Engineer: The target is a lipocalin/cytosolic fatty-acid binding domain-containing protein from Obtectomera.

Target sequence: MAYLGKQYKYVRSENFEEFVNSCGLSEEQAKGYINFKPCQKLMKDGDRYVYTTTSDQWNRELVFKSGVEFDERIGDFDSKTVITVDGNVMTQVQKFDDGKVITFKREFNGNDLVVTITNSSWDGVAKRFYKV

Starting minibinder: SLAELARRTEAAAEELAAKVENLPDEAVFEDSIELGDYVVSIEKYKGGTVELSLREKATGKMVFVLQGRKVISLKERVERLGRFVRNTSLFEQ

Computed backbone of the complex, before any changes:
């Protein structure tokens, strides 16, 4: 898979602030997420994947098997998360205790990455765009 | 020096990992070790997910997080943190 190991840099968003505001966050938490624009990279390591977000002052690595549920900590929140890699599409589904479901669909198309974001309690769709 | 910070960070992470290694999947655990201006932390969640992290003590800002189920060894997690410390530009500021 040609997109593995490439570092995708943030370009722009559509409706992302609206998505963040749909999440019921404090003003300070929402501001942090709206301004969060790290690079993204997906690596394969045997039968596991490592999803990395990186900036000058940040590194997060998320290790998973495709289709296998795990507990994910996001800021102060916990979710039951499944990440599935199928061809050039990586889909992350986060299920929270209040019944909310947030989905990140990452489509790797050569040097472009488009992230489509939905929230079960919100009627909109957000997108974030990245390039190598 | 960055090399010494990396060694101390690895040693702290290894000590913390040892406290988690023998815990059953249902156990919840967290602990941390302060290293100057930084804190190394480990957290085990119910269901087997383990998080190893590094944060700035004064701000609480997390600068390294490795999170996932026990599909990679705790030793490998410690090594990834050490590699991060050796290669980061974070301490240039």

Analyst: All structures and outcomes here are computed, so any effect on binding is a prediction untested by experiment.

Engineer: The first round makes F64V and L66A in the binder's fourth strand. What do the old residues touch, and what happens?

Analyst: The starting design has no reliable placement, so their contacts are unknown. The variant outperforms it by a wide margin in silico and becomes the best design so far. V64 forms backbone hydrogen bonds with target N59 and E61 and rests against R60, while A66 bonds to E61's backbone. Smaller side chains may let the strands pair, though neither swap can be credited alone.

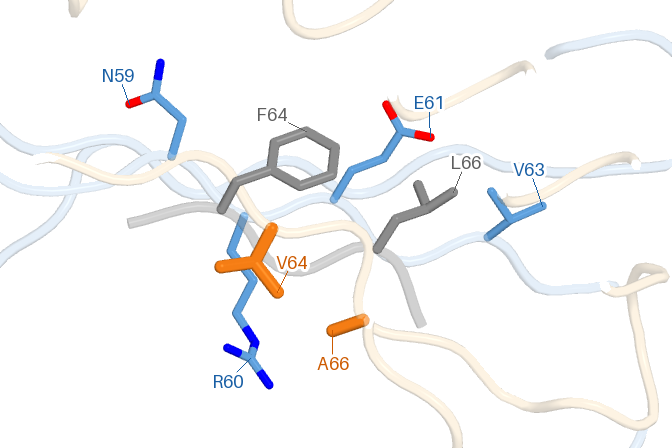
F64V and L66A near target N59, R60, E61 and V63, with old side chains gray, new ones orange and target residues blue. Each close-up shows one of several predicted models, with close polar atoms joined by dashes; the discussion ignores those that don't recur across predictions.

Engineer: What about Y45R with F84L? Binder Y45, in the second strand, lies against target R73, and F84, in the second helix, against target T52, N59, R60 and E61.

Analyst: The pair performs about the same in silico and is dropped. R45 gains a salt bridge to target D78 but sits near the positive R73, effects that may cancel. L84 touches only target E61.

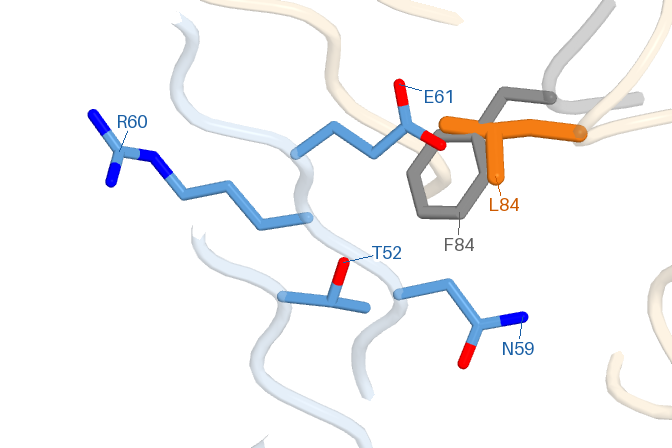
F84L with target T52, N59, R60 and E61.

Engineer: And Q67G, at a fourth-strand glutamine that only grazes target L62 and V63?

Analyst: It outperforms the best design so far in silico and is kept. Glycine also just grazes them, but binder T49 now meets target D71, and binder V71's backbone bonds to target R48. Losing the side chain, or gaining flexibility, may let the neighbors settle.

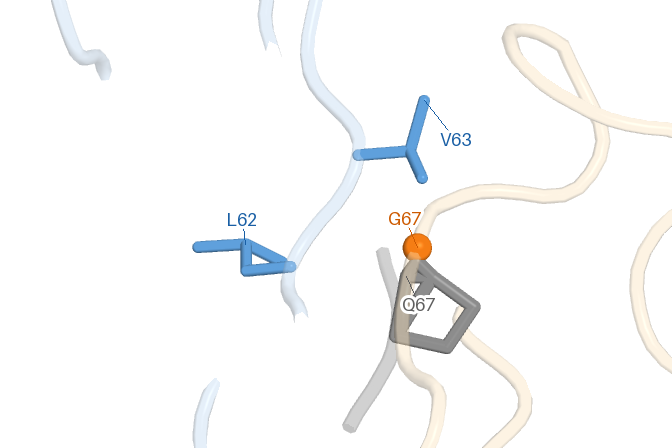
Q67G beside target L62 and V63.

Engineer: The next round combines V63Y, A66L, G67E and G68K along that strand. Binder A66 pairs with the backbone of target E61 and V63, and the others lightly brush target N59, L62 or V63.

Analyst: In silico, this set underperforms badly. Y63 bonds to target E61, while L66, E67 and K68 reach target L62, V63 and F70, respectively. However, binder E51 loses its salt bridge to target R60, and binder F84 leaves R60 and E61. The added bulk may shift the binder, but no single swap can be blamed.

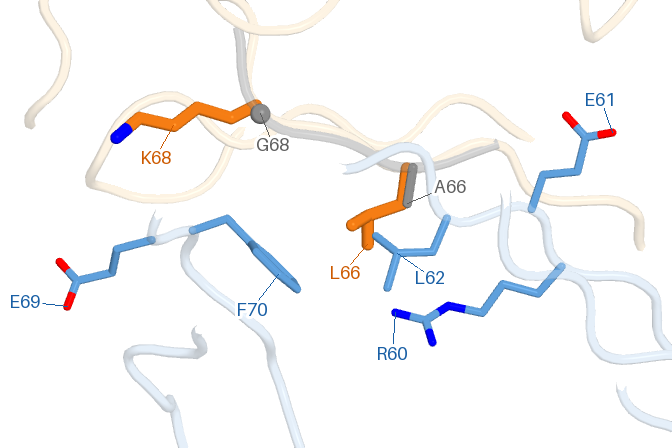
A66L and G68K amid target R60, E61, L62, E69 and F70.

Engineer: What does E51K do? That third-strand glutamate forms the salt bridge with target R60.

Analyst: It underperforms severely in silico, leaving no dependable bound arrangement. Lysine would face arginine with a like charge, probably turning attraction into repulsion.

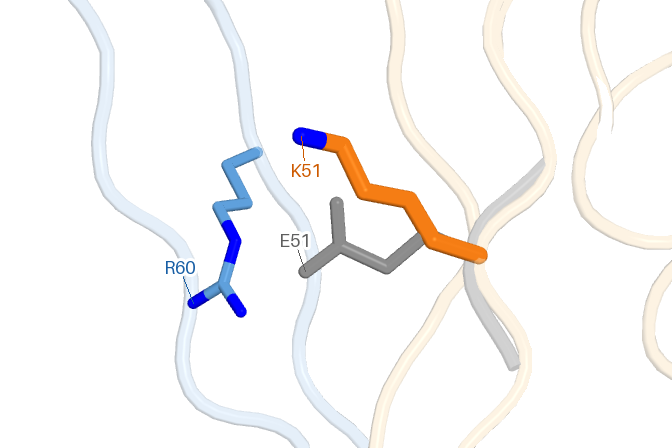
E51K overlaid on the earlier design's pose, near target R60.

Engineer: How about K46N, at a binder loop lysine that skims target D71?

Analyst: The result is essentially unchanged in silico, so lysine stays. Binder N46 and G48 both bond to target D71 through their backbones, with no evident benefit.

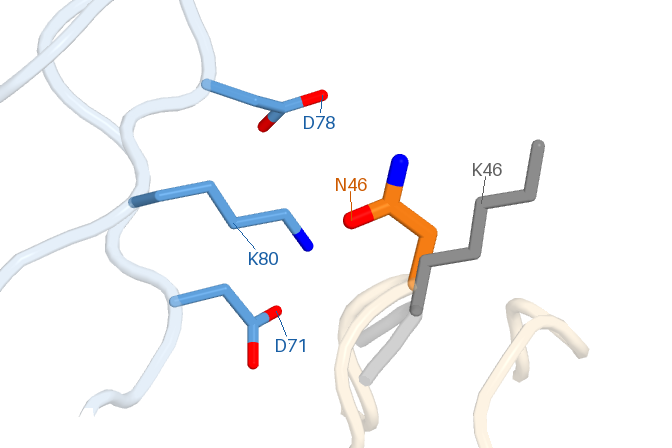
K46N with target D71, D78 and K80.

Engineer: Now take Y45E, E51L, V71I and F84G together. Binder Y45 touches target R73, E51 pairs with target R60, and F84 covers target N59, R60 and E61. Binder V71, in a loop, nestles among target R48, V63, F64 and K65.

Analyst: The combination underperforms drastically in silico and cannot be placed with confidence. Removing the E51 charge is a plausible cause, though the other swaps could contribute.

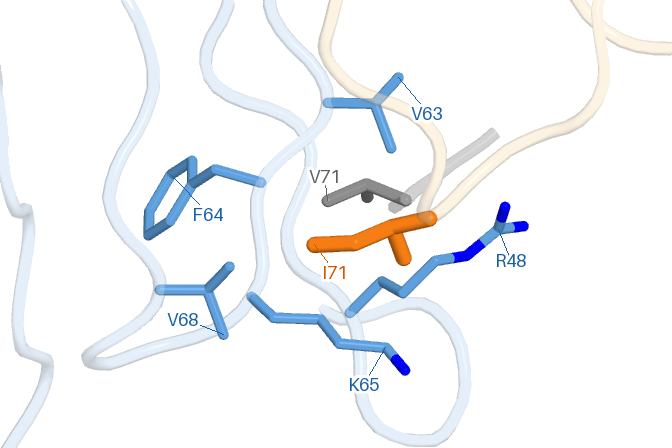
V71I overlaid on the earlier design's pose, among target R48, V63, F64, K65 and V68.

Engineer: And E76L with L90S? Binder E76, in the second helix, forms a salt bridge with target R48 near the negative D45. Binder L90, in a loop, leans on target D56 and Q57.

Analyst: Together they underperform by a large margin in silico. L76 finds no lasting partner, S90 hardly reaches target D56, and binder R80 moves from target V63 to V50. Either the lost salt bridge or the lost loop packing could explain it.

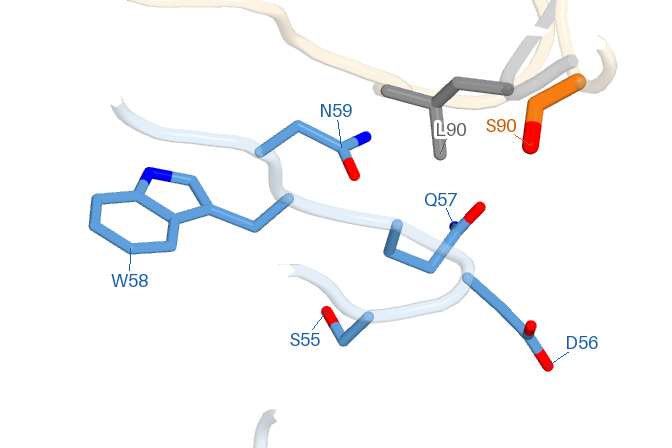
L90S beside target S55, D56, Q57, W58 and N59.

Engineer: What happens with G68N? This fourth-strand glycine makes only glancing contact with target V63.

Analyst: The swap outperforms the best design so far in silico and carries forward. N68 lies against target F70 and hydrogen-bonds to D71, and binder T49 gains hydrogen bonds to D71 too. A small amide seems well suited to this spot between an aromatic ring and an acid.

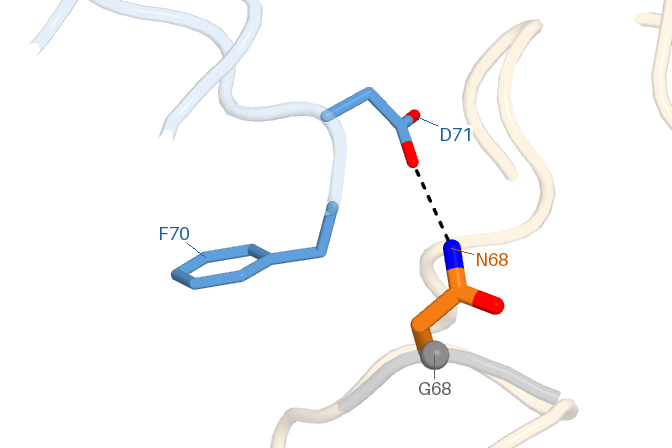
G68N with target F70 and D71.

Engineer: Then E76M by itself, at the binder glutamate paired with target R48?

Analyst: Methionine underperforms sharply in silico. It touches target R48 but cannot form a salt bridge, and binder G47 and T49 lose hydrogen bonds to target D71. The charge pair may therefore steady more distant parts of the interface.

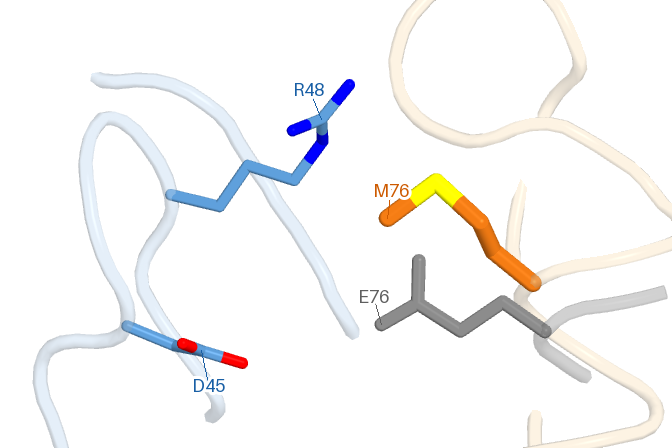
E76M near target D45 and R48.

Engineer: What about E76D, at that same partner of target R48?

Analyst: It comes out level in silico, and glutamate stays. Aspartate keeps the salt bridge and no longer sits close to target D45. Charge appears to matter more than length here.

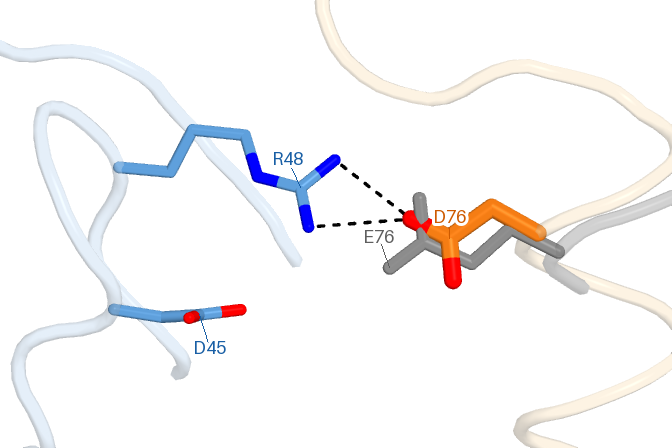
E76D near target D45 and R48.

Engineer: How does R80N fare? This arginine in the binder's second helix forms salt bridges with target D45 and E61, touches V63 and lies near the positive R48.

Analyst: There is little difference in silico, so it isn't adopted. N80 only brushes target E61 and V63, but binder R83 takes up a salt bridge with E61, which may compensate.

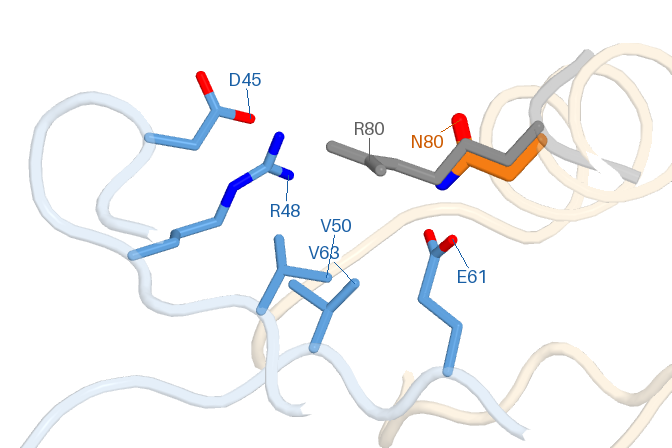
R80N among target D45, R48, V50, E61 and V63.

Engineer: And G67P, where the binder's glycine lightly touches target L62 and V63?

Analyst: That round underperforms heavily in silico. Proline makes only faint contact with target L62, F70 and D71, while binder G47 and T49 lose hydrogen bonds to D71. Its rigid ring and missing backbone NH probably distort the strand.

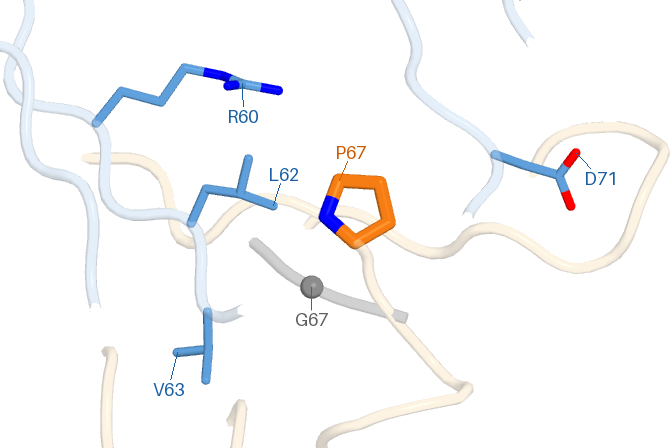
G67P with target R60, L62, V63 and D71.

Engineer: Next is K70F with E76Q. Binder K70, in a loop, hydrogen-bonds to the backbone of target E69, and E76 pairs with target R48.

Analyst: In silico, the variant greatly underperforms. F70 of the binder rests on target V68, Q76 scarcely meets target R48, and binder G47 and T49 again lose bonds to target D71. This resembles E76M and suggests the missing charge, though K70F may share responsibility.

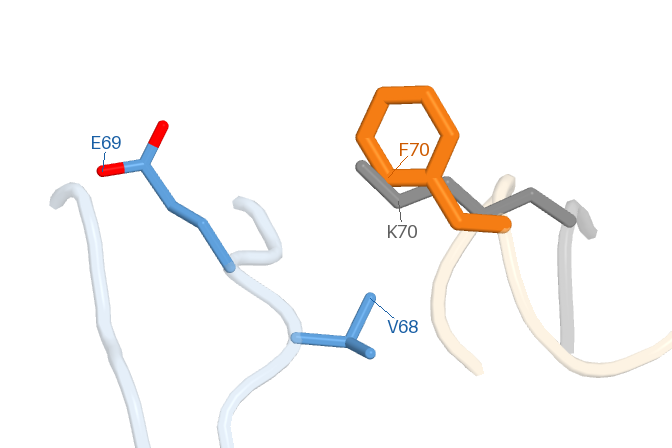
K70F near target V68 and E69.

Engineer: What about A66W with E76T? Binder A66 pairs with the backbone of target E61 and V63 and touches L62, while E76 holds target R48.

Analyst: These swaps underperform markedly in silico. W66 keeps the backbone bonds and spreads across target R60, L62, F70 and E72, but T76 has no stable contact. The extra surface apparently cannot replace the salt bridge, or tryptophan itself crowds the strand.

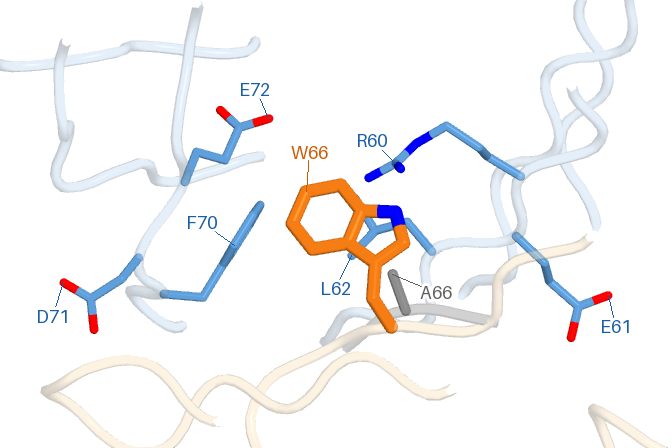
A66W amid target R60, E61, L62, F70, D71 and E72.

Engineer: And L90I, at the binder loop leucine against target D56 and Q57?

Analyst: The designs are comparable in silico, so leucine remains. Isoleucine keeps those contacts and adds target W58, suggesting that either hydrophobic shape fits.

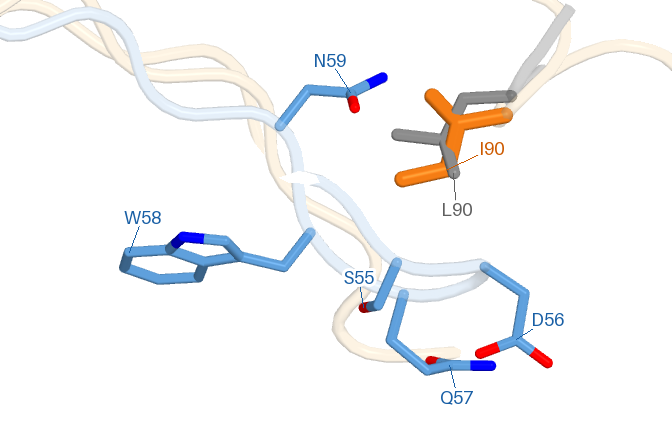
L90I beside target S55, D56, Q57, W58 and N59.

Engineer: How about Y45W, where the binder's tyrosine lies against target R73?

Analyst: It neither gains nor loses appreciably in silico and is set aside. Tryptophan extends across target D71, E72 and R73, but the broader contact brings no apparent advantage.

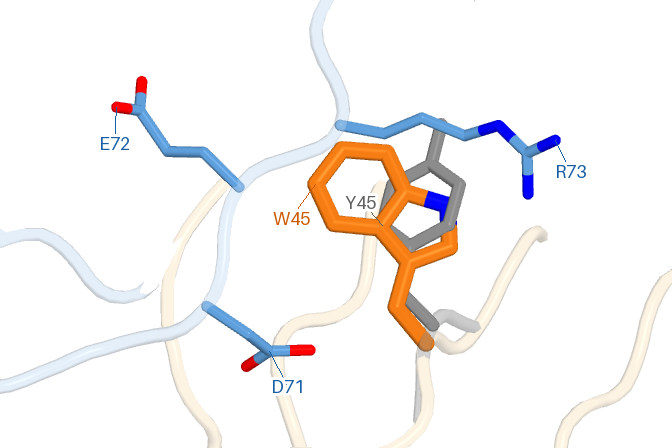
Y45W with target D71, E72 and R73.

Engineer: This round has V28P, E30K, K61V and F84L. Binder V28, in a loop, and E30, in the first strand, have no persistent target contacts. Binder K61, in the fourth strand, touches target Q57, and F84 covers target N59, R60 and E61.

Analyst: The set outperforms the best design so far in silico and replaces it. P28 and K30 still lack steady contacts, V61 keeps target Q57, and L84 touches only target E61. Binder Y45 gains target D78 and binder T59 bonds to target Q57, while binder T88 loses its bond to target N59. These contacts don't clearly explain the gain, and no swap is isolated.

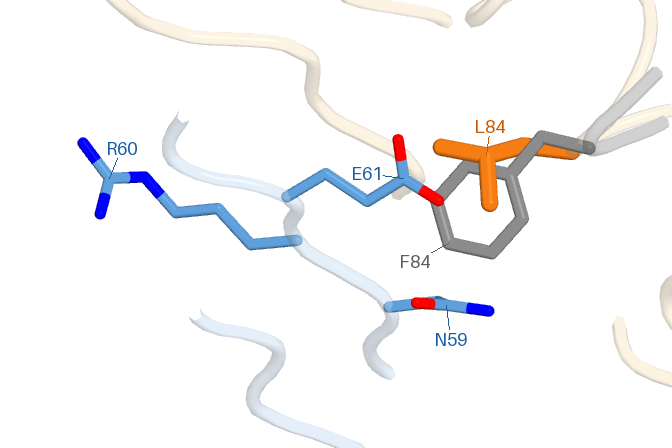
F84L near target N59, R60 and E61.

Engineer: And E76A with R80H? Binder E76 pairs with target R48, while binder R80 pairs with target D45 and E61 and touches V63.

Analyst: The pair underperforms in silico and is dropped. A76 makes no lasting contact, H80 bonds to target E61 and touches V50, and binder E43 loses its salt bridge with target R73. Since R80N was tolerated, the missing acid at 76 is the likelier cause.

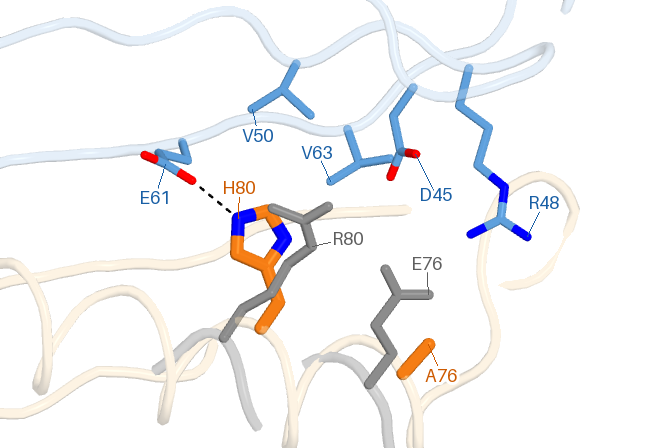
R80H and E76A among target D45, R48, V50, E61 and V63.

Engineer: Which design is best overall?

Analyst: The one carrying V28P, E30K, K61V, F64V, L66A, Q67G, G68N and F84L. It far outperforms the start in silico and has a confidently predicted interface.

Final sequence: SLAELARRTEAAAEELAAKVENLPDEAPFKDSIELGDYVVSIEKYKGGTVELSLREKATGVMVVVAGNRKVISLKERVERLGRLVRNTSLFEQ

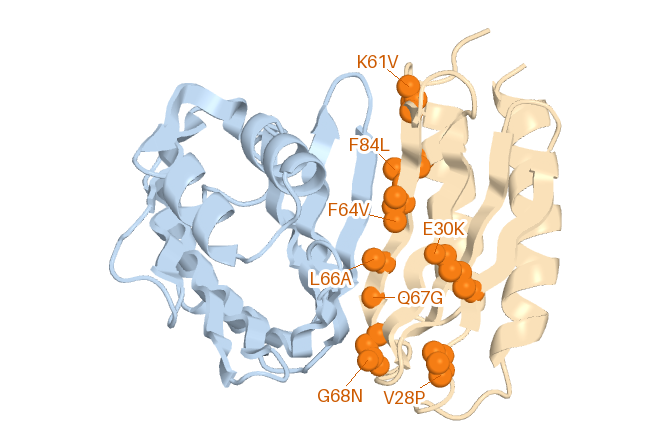
The final complex, with the target pale blue, the binder pale orange and side chains that differ from the start as orange spheres.

Engineer: So what does this target want from a binder?

Analyst: The predictions favor a strand that pairs backbone to backbone with target Q57, N59, E61 and V63, through binder M62, V64 and A66. They favor compact residues at binder 64 and 66, glycine at 67, and asparagine at 68 against target F70. They also favor acids facing the target's arginines: glutamate at binder 51 for R60, and glutamate or aspartate at binder 76 for R48.

Around that core, binder G47 and T49 bond to target D71, binder V71 fills the patch by target R48 and V63, and leucine or isoleucine at binder 90 covers the target's D56 loop. Binder positions 45, 46 and 80 look more tolerant. The predictions argue against an uncharged residue at 76, lysine at 51, proline at 67, and adding several bulky side chains along the pairing strand at once.